Editing a nanobody against ribosomal protein bS6

The target is small ribosomal subunit protein bS6, from Actinomycetota.

Target sequence: MRHYELMVILDPSLDERTVAPSLENFLNVIRNDGGSVEKVDVWGRRRLAYEIDKQAEGIYVVLDLNSEPASVKELDRQLNLNETVLRTKVLRRVVEPRKAARVARAAAKAKNRPEASV

Starting nanobody, numbered sequentially along the chain: QVQLVESGGGVVQPGRSLRLSCAASGFTARFSEMGWYRQAPGKQRELVASIWEGNGDTNYADSVKGRFTISRDNSKNTMYLQMNSLKPEDTAVYYCAKIDFRPEGDEFYWGQGTQVTVSS

Predicted structure:
Amino acid sequence: MRHYELMVILDPSLDERTVAPSLENFLNVIRNDGGSVEKVDVWGRRRLAYEIDKQAEGIYVVLDLNSEPASVKELDRQLNLNETVLRTKVLRRVVEPRKAARVARAAAKAKNRPEASV
Amino acid sequence: QVQLVESGGGVVQPGRSLRLSCAASGFTARFSEMGWYRQAPGKQRELVASIWEGNGDTNYADSVKGRFTISRDNSKNTMYLQMNSLKPEDTAVYYCAKIDFRPEGDEFYWGQGTQVTVSS
Repeated sequence: MRHYELMVILDPSLDERTVAPSLENFLNVIRNDGGSVEKVDVWGRRRLAYEIDKQAEGIYVVLDLNSEPASVKELDRQLNLNETVLRTKVLRRVVEPRKAARVARAAAKAKNRPEASV
Repeated sequence: QVQLVESGGGVVQPGRSLRLSCAASGFTARFSEMGWYRQAPGKQRELVASIWEGNGDTNYADSVKGRFTISRDNSKNTMYLQMNSLKPEDTAVYYCAKIDFRPEGDEFYWGQGTQVTVSS
């Protein structure tokens, strides 16, 4: 299992409140393969940088997933067949949580110590 | 801070080619896209081509499909626009752009622009 983030941009005519429920059937691709959906983060309606299918706006959602690579690829494929999906982008999280946590702790500790350096 | 530096513009005859480069530096978001935009005199700035920094997915304006190719060299953090079969209507200032997608809203960064003139 690997950590993925998937950005989904949806048709602006949809109701933002129904976006997360509407994705549930798609997310079963991940769950049925033993993965998990860690977060469904609705960023909201915003203007696109350029038109997609003559739409100037879209509803942005970012999904935080634990999944096998093949399952994320299949989820991405299924989403792109849906007429209400304007774009998807998959990002594999290659973050070093240990390093990021150490940097954050060091920064916080330095702020509390007048002599500390980062 | 993101900095974008374009190069490769110039004056060429119709039917010839040019290659634009955009060197990028600075911190970036987890989700970001780079692209080329152009602005002809008296017209609004328009998208020419874009490339997703993660997986390299591309998008093109209809007016340039089949003639222009966007690419990226991640080792040099440089984006390219190969412009073939240039036409007088391609004459414009070409801008490199970067879009960082964030929960609070998108951030746009622009280069200074490079002039492309197609004339006989």

All structures and changes in binding described here are computed predictions, and none has been checked by experiment.

1. D106N+F108M, both in CDR3, is predicted to boost binding. D106 forms a salt bridge with target R46, whereas the neutral N106 hydrogen-bonds to both R46 and Y60. An amide can donate as well as accept hydrogen bonds, which may suit this site. M108 rests against target A49 as the phenylalanine did. Their contributions cannot be separated, and both edits are carried forward.

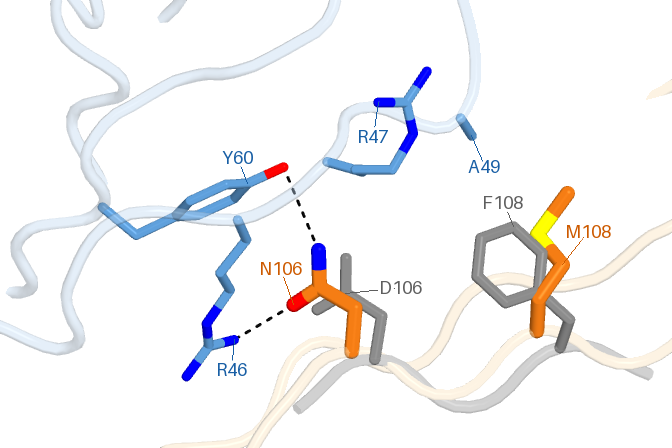
D106N+F108M near target R46, R47, A49 and Y60, with old side chains in gray, new ones in orange and target residues in blue. Only one of the repeated predictions is pictured each time, with dashes for its possible hydrogen bonds; the text goes by what most predictions agree on, which may be fewer bonds.

2. With E33K+N59G, predicted binding is greatly reduced, and the pair is dropped. E33 in CDR1 hydrogen-bonds to target Y50 and forms a salt bridge with target R87. Lysine keeps neither contact, plausibly because the arginine repels it. G59 in CDR2 loses a faint contact with Y50. The nanobody settles into a different position, where its R30 pairs with target D64.

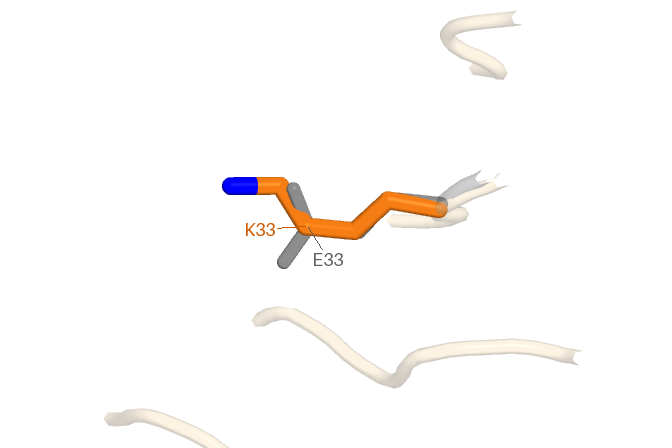
E33K, with the old binder laid onto the new pose and no target residue near enough to draw.

3. R102G+N106D is expected to hurt badly and is not kept. Within CDR3, G102 retains the backbone hydrogen bond to target R46, while D106 trades the amide's bonds to target R46 and Y60 for a salt bridge with R46. Binder D57 also loses its salt bridge to target K89. Either the missing amide or a floppier loop could be responsible.

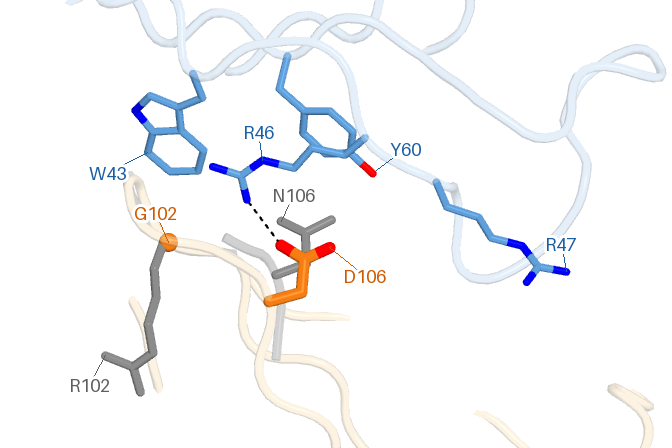
R102G+N106D beside target W43, R46, R47 and Y60.

4. F101Y+E104G makes the nanobody more likely to bind, by the model. These CDR3 positions keep their contacts: the ring at 101 lies against target M7 and Y60, and residue 104 only grazes target R46. The gains appear elsewhere. Binder Y37 and N106 hydrogen-bond to the target backbone at A49 and R47, respectively, and binder I99 meets target Y50. This suggests a closer fit, though neither edit can be credited alone. Both are kept.

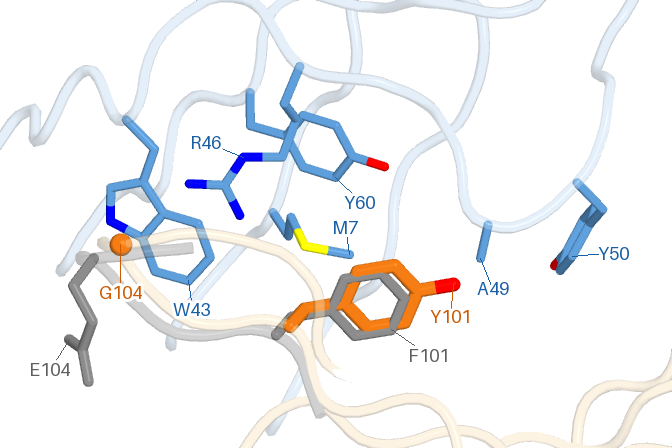
F101Y+E104G among target M7, W43, R46, A49, Y50 and Y60.

5. F31Y+P103L is predicted to diminish binding sharply and is discarded. F31 in CDR1 covers a largely nonpolar patch made by target M7, V62 and L91 together with E5 and K89. Tyrosine stays on much of it and hydrogen-bonds to E5. In CDR3, leucine loses the proline's contact with target W43 and its backbone bond to target R46. Binder E33 and I99 also leave target Y50. Proline may help shape the loop, but the added hydroxyl could share the blame.

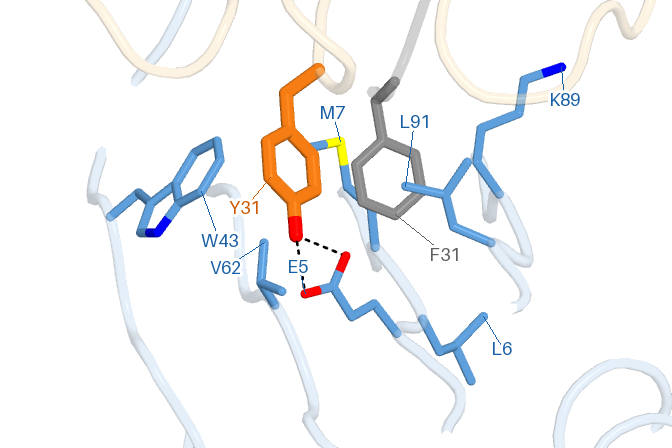
F31Y with target E5, M7, W43, V62, K89 and L91.

6. F31V+G105L leaves the design far less likely to bind, by the model, and is set aside. The nanobody cannot be placed reliably on the target, so there are no new contacts to interpret. Valine may be too small to cover the patch under F31. Leucine could also strain CDR3, where G105 only brushed target R46.

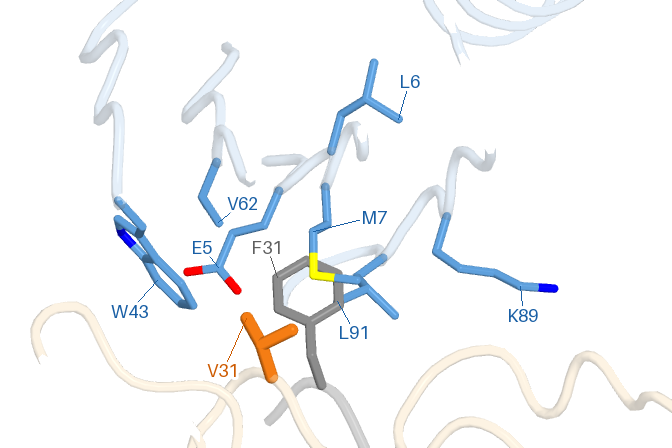
F31V shown with target E5, M7, W43, V62, K89 and L91.

7. Predicted binding is improved by N55D. In CDR2, N55 makes only a glancing contact with target V90, while D55 forms a salt bridge with target K89. The side chains are nearly the same size, so the gain probably comes from placing a negative charge near the lysine. The edit joins the best design so far.

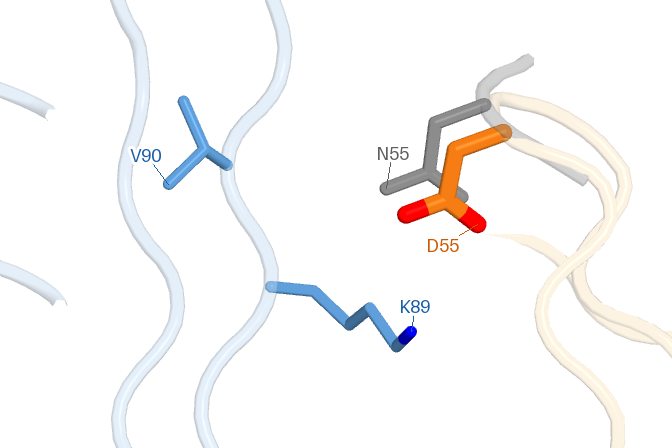
N55D next to target K89 and V90.

8. F31E is expected to hurt. Of the target patch that phenylalanine covers, glutamate touches only L91, giving up E5, M7, V62 and K89. A carboxylate is costly to bury on a nonpolar surface and may also be repelled by target E5. A new contact between binder W52 and L91 does not make up the difference, and F31 stays.

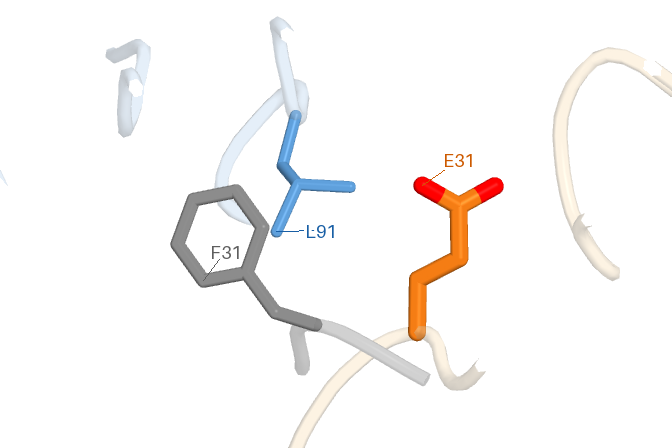
F31E and target L91, with the old binder laid onto the new pose.

9. F31N+S50W is predicted to diminish binding greatly, and neither edit is kept. N31 hydrogen-bonds to target E5 but gives up the ring's broad packing. In CDR2, the bulky W50 leans on target Y50, which serine hardly reached. Meanwhile binder I99 loses Y50, and binder N106 loses its bond to the backbone of target R47. Both an uncovered patch and crowding near Y50 are plausible causes.

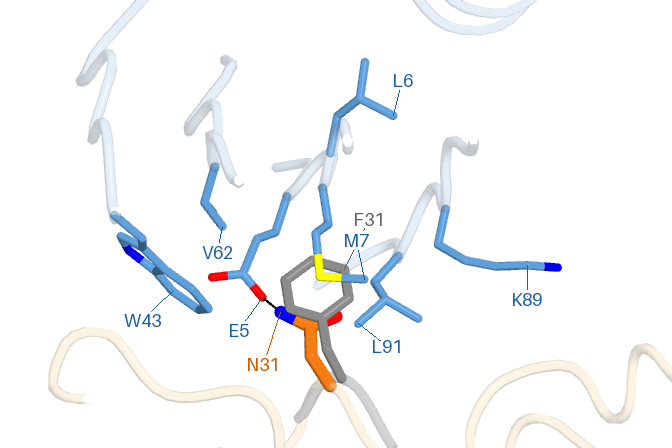
F31N beside target E5, M7, W43, V62, K89 and L91.

10. After N106E, predicted binding is much reduced. Glutamate keeps a hydrogen bond to target Y60, lies along target L48 and A49, and bonds to the A49 backbone. It loses the asparagine's bonds to target R46 and the R47 backbone. This single edit suggests that a short, neutral amide fits here better than a longer acid, even one that finds new partners. N106 remains.

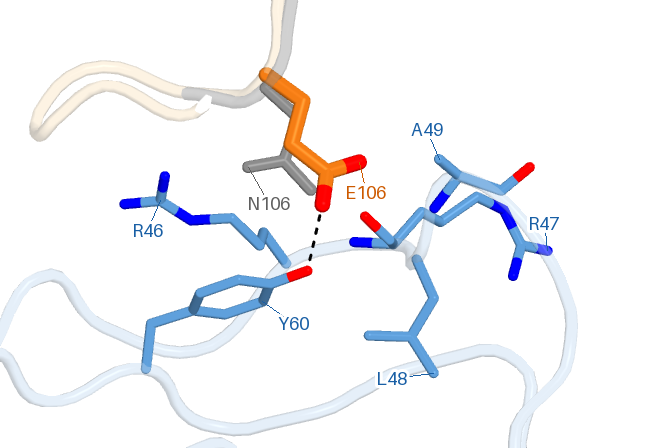
N106E with target R46, R47, L48, A49 and Y60.

11. Y101P+N106F is expected to hurt severely and is rejected. Proline gives up the tyrosine's packing against target M7 and Y60, merely skimming W43 and Y60. F106 lies against target R47, L48 and A49, but its ring cannot replace the amide's hydrogen bonds. Binder F31 also loses target K89. CDR3 thus surrenders both aromatic packing and polar contacts, and either loss may matter.

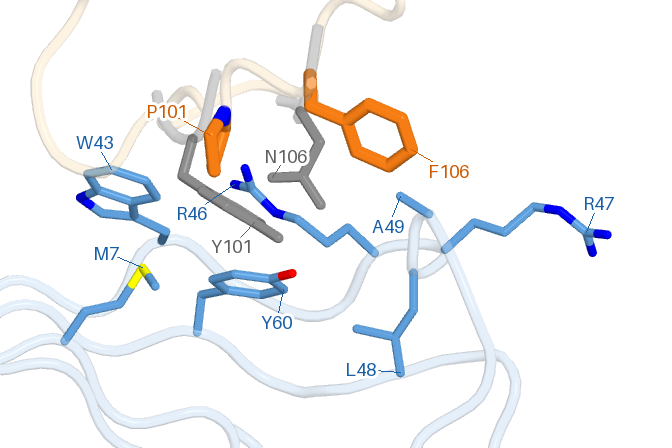
Y101P+N106F among target M7, W43, R46, R47, L48, A49 and Y60.

12. By the model, E33I makes binding much less likely. Isoleucine touches target I52 but cannot supply the hydrogen bond to target Y50 or the salt bridge with R87. The nanobody moves, and its Y37 and N106 lose their bonds to the target backbone, with N106 also releasing Y60. Together with round 2, this suggests that E33 helps set the binder's orientation, and it is retained.

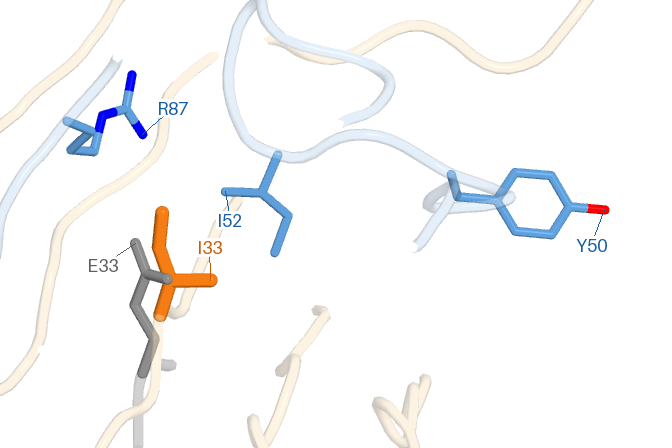
E33I near target Y50, I52 and R87.

13. Y101F+N106D, which restores two starting residues, is predicted to diminish binding substantially. F101 still sits against target M7 and Y60. D106 forms a salt bridge with target R46 and bonds to Y60, but loses the R47 backbone, perhaps because a carboxylate cannot donate a hydrogen bond. The contacts gained by binder Y37 and I99 in round 4 also disappear. The cost cannot be assigned to one edit, and both are dropped.

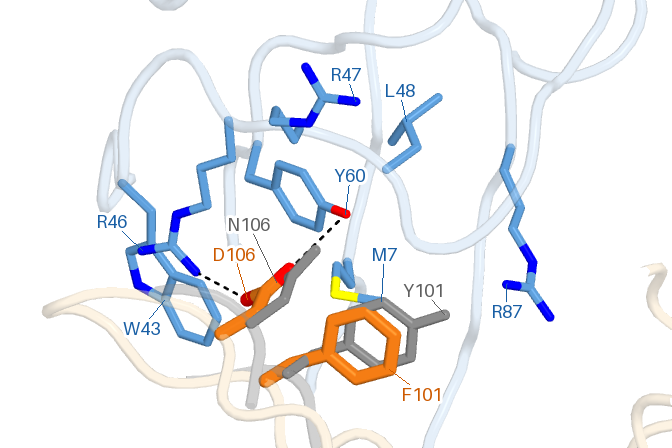
Y101F+N106D with target M7, W43, R46, R47 and Y60.

14. Predicted binding is steeply reduced by S50G+G105H, which is not carried forward. Binder S50 and G105 only lightly touch target Y50 and R46, respectively, and their replacements make no lasting contact. Those small losses hardly explain the result. The effect may be indirect, since binder E33 comes away from target Y50 and binder F31 from target K89.

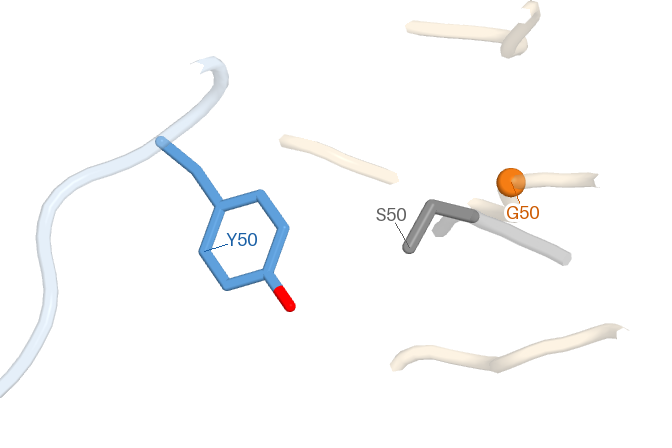
Binder edit S50G beside target Y50.

15. F31N+N106Y is expected to hurt a great deal, and the best design so far stands. N31 bonds to target E5 but retains packing only with L91. Y106 exchanges the amide's hydrogen bonds for contact with target R47, L48 and A49. Target R46 now bonds to the binder backbone at G104 instead of R102 and P103, suggesting a rearranged CDR3. As in round 11, a second edit obscures the cost of a ring at 106.

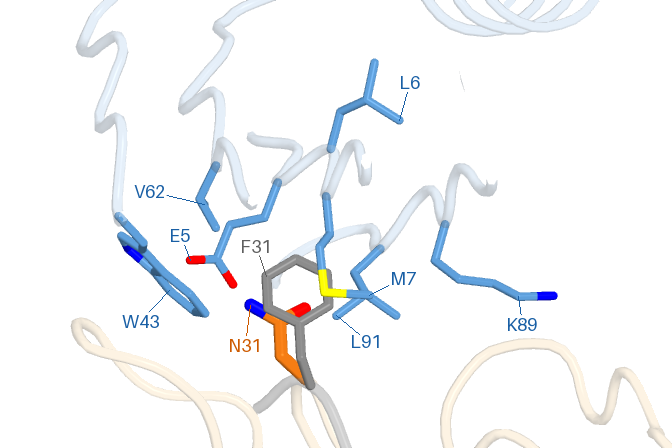
F31N near target E5, M7, W43, V62, K89 and L91.

16. R102L leaves predicted binding essentially unchanged. This CDR3 residue hydrogen-bonds to target R46 through its backbone, and leucine does the same. The arginine side chain therefore seems dispensable, so the loss in round 3 more probably reflects N106D or glycine's flexibility than the missing positive charge. With no clear gain, R102 stays.

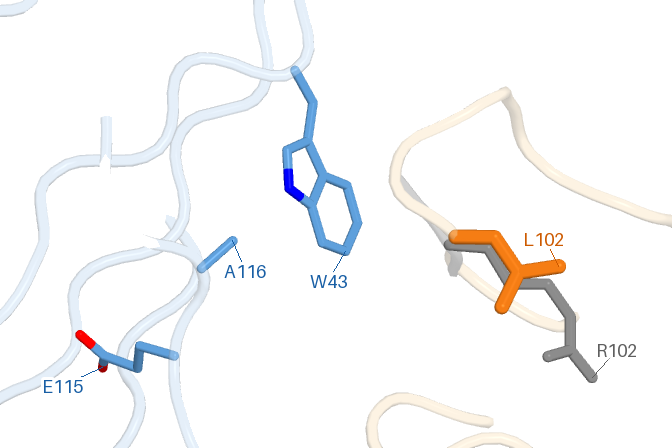
R102L with target W43, E115 and A116.

17. With F31K+D57T, the nanobody is about as likely to bind as before, by the model. K31 lies against target E5, W43 and V62 and forms a salt bridge with E5, so its long chain and charged tip may stand in for the ring. In CDR2, T57 loses the salt bridge to target K89, as does D55. Binder E33 switches from target R87 to K89, and binder W52 engages target V90. Gains and losses may cancel, and the pair is not adopted.

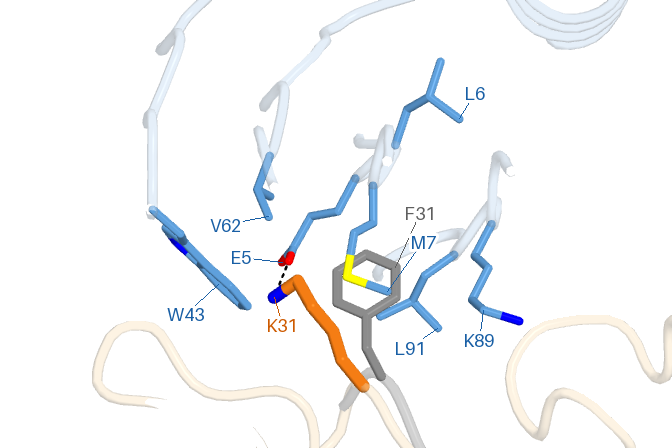
F31K among target E5, M7, W43, V62, K89 and L91.

18. E107Y is expected neither to help nor to hurt appreciably. Neither glutamate nor tyrosine at this CDR3 position makes a persistent contact with the target, which probably explains the tolerance. Binder G105 gains a backbone hydrogen bond to target R46 without evident benefit, and the edit is not kept.

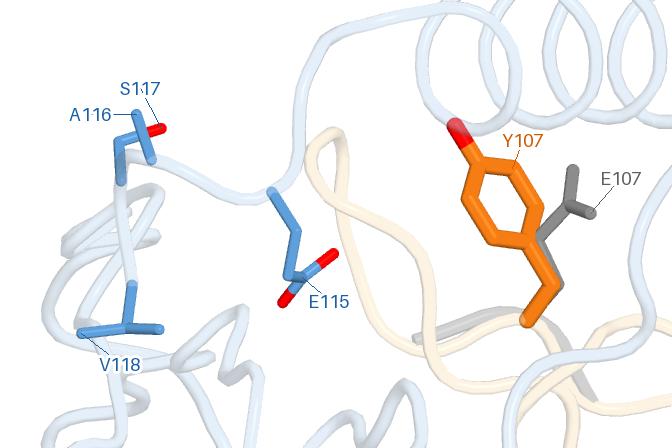
E107Y shown with target E115, A116, S117 and V118.

The best design overall comes from round 7 and carries N55D+F101Y+E104G+D106N+F108M. Its predicted binding is greatly improved over the start, and its interface is modelled with confidence.

Final sequence: QVQLVESGGGVVQPGRSLRLSCAASGFTARFSEMGWYRQAPGKQRELVASIWEGDGDTNYADSVKGRFTISRDNSKNTMYLQMNSLKPEDTAVYYCAKIDYRPGGNEMYWGQGTQVTVSS

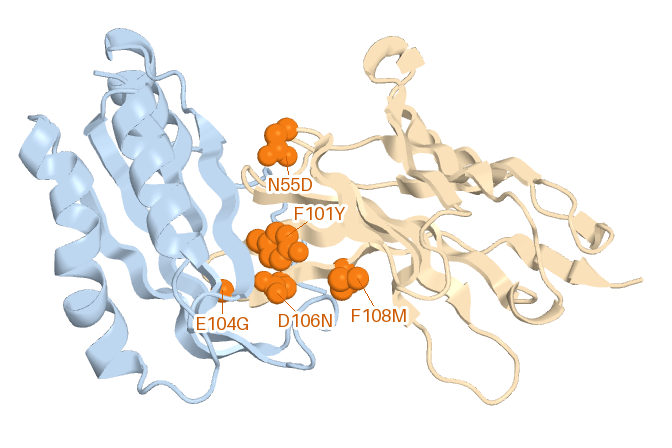
The final complex, with the target in pale blue, the binder in pale orange and side chains that differ from the start as orange spheres.

Against bS6, the predictions favor a binder that covers the nonpolar face of the strands and places matching polar groups around it. Binder F31 spans target M7, V62 and L91, while Y101 supplies a ring against target M7 and Y60. Lysine is the only replacement tried at 31 that holds level, and only alongside D57T. Binder P103 rests on target W43, and binder L47, I99 and M108 provide nonpolar contact with the target loop at A49 and Y50.

The clearest polar preferences come from single edits. The predictions favor glutamate at 33 for target Y50 and R87, aspartate at 55 for target K89, and asparagine at 106 for target R46, Y60 and the R47 backbone. Binder positions 102, which uses its backbone, and 107, which stays clear of the target, appear to allow more choice.

The predictions argue against a positive or nonpolar residue at 33, an acid at 31, and a longer acid at 106. Paired edits also caution, less decisively, against small residues or tyrosine at 31, aspartate or rings at 106, and replacing binder S50, Y101, P103 or G105. Even where a salt bridge to target R46 is available, the favored designs meet that arginine with a neutral amide and backbone hydrogen bonds.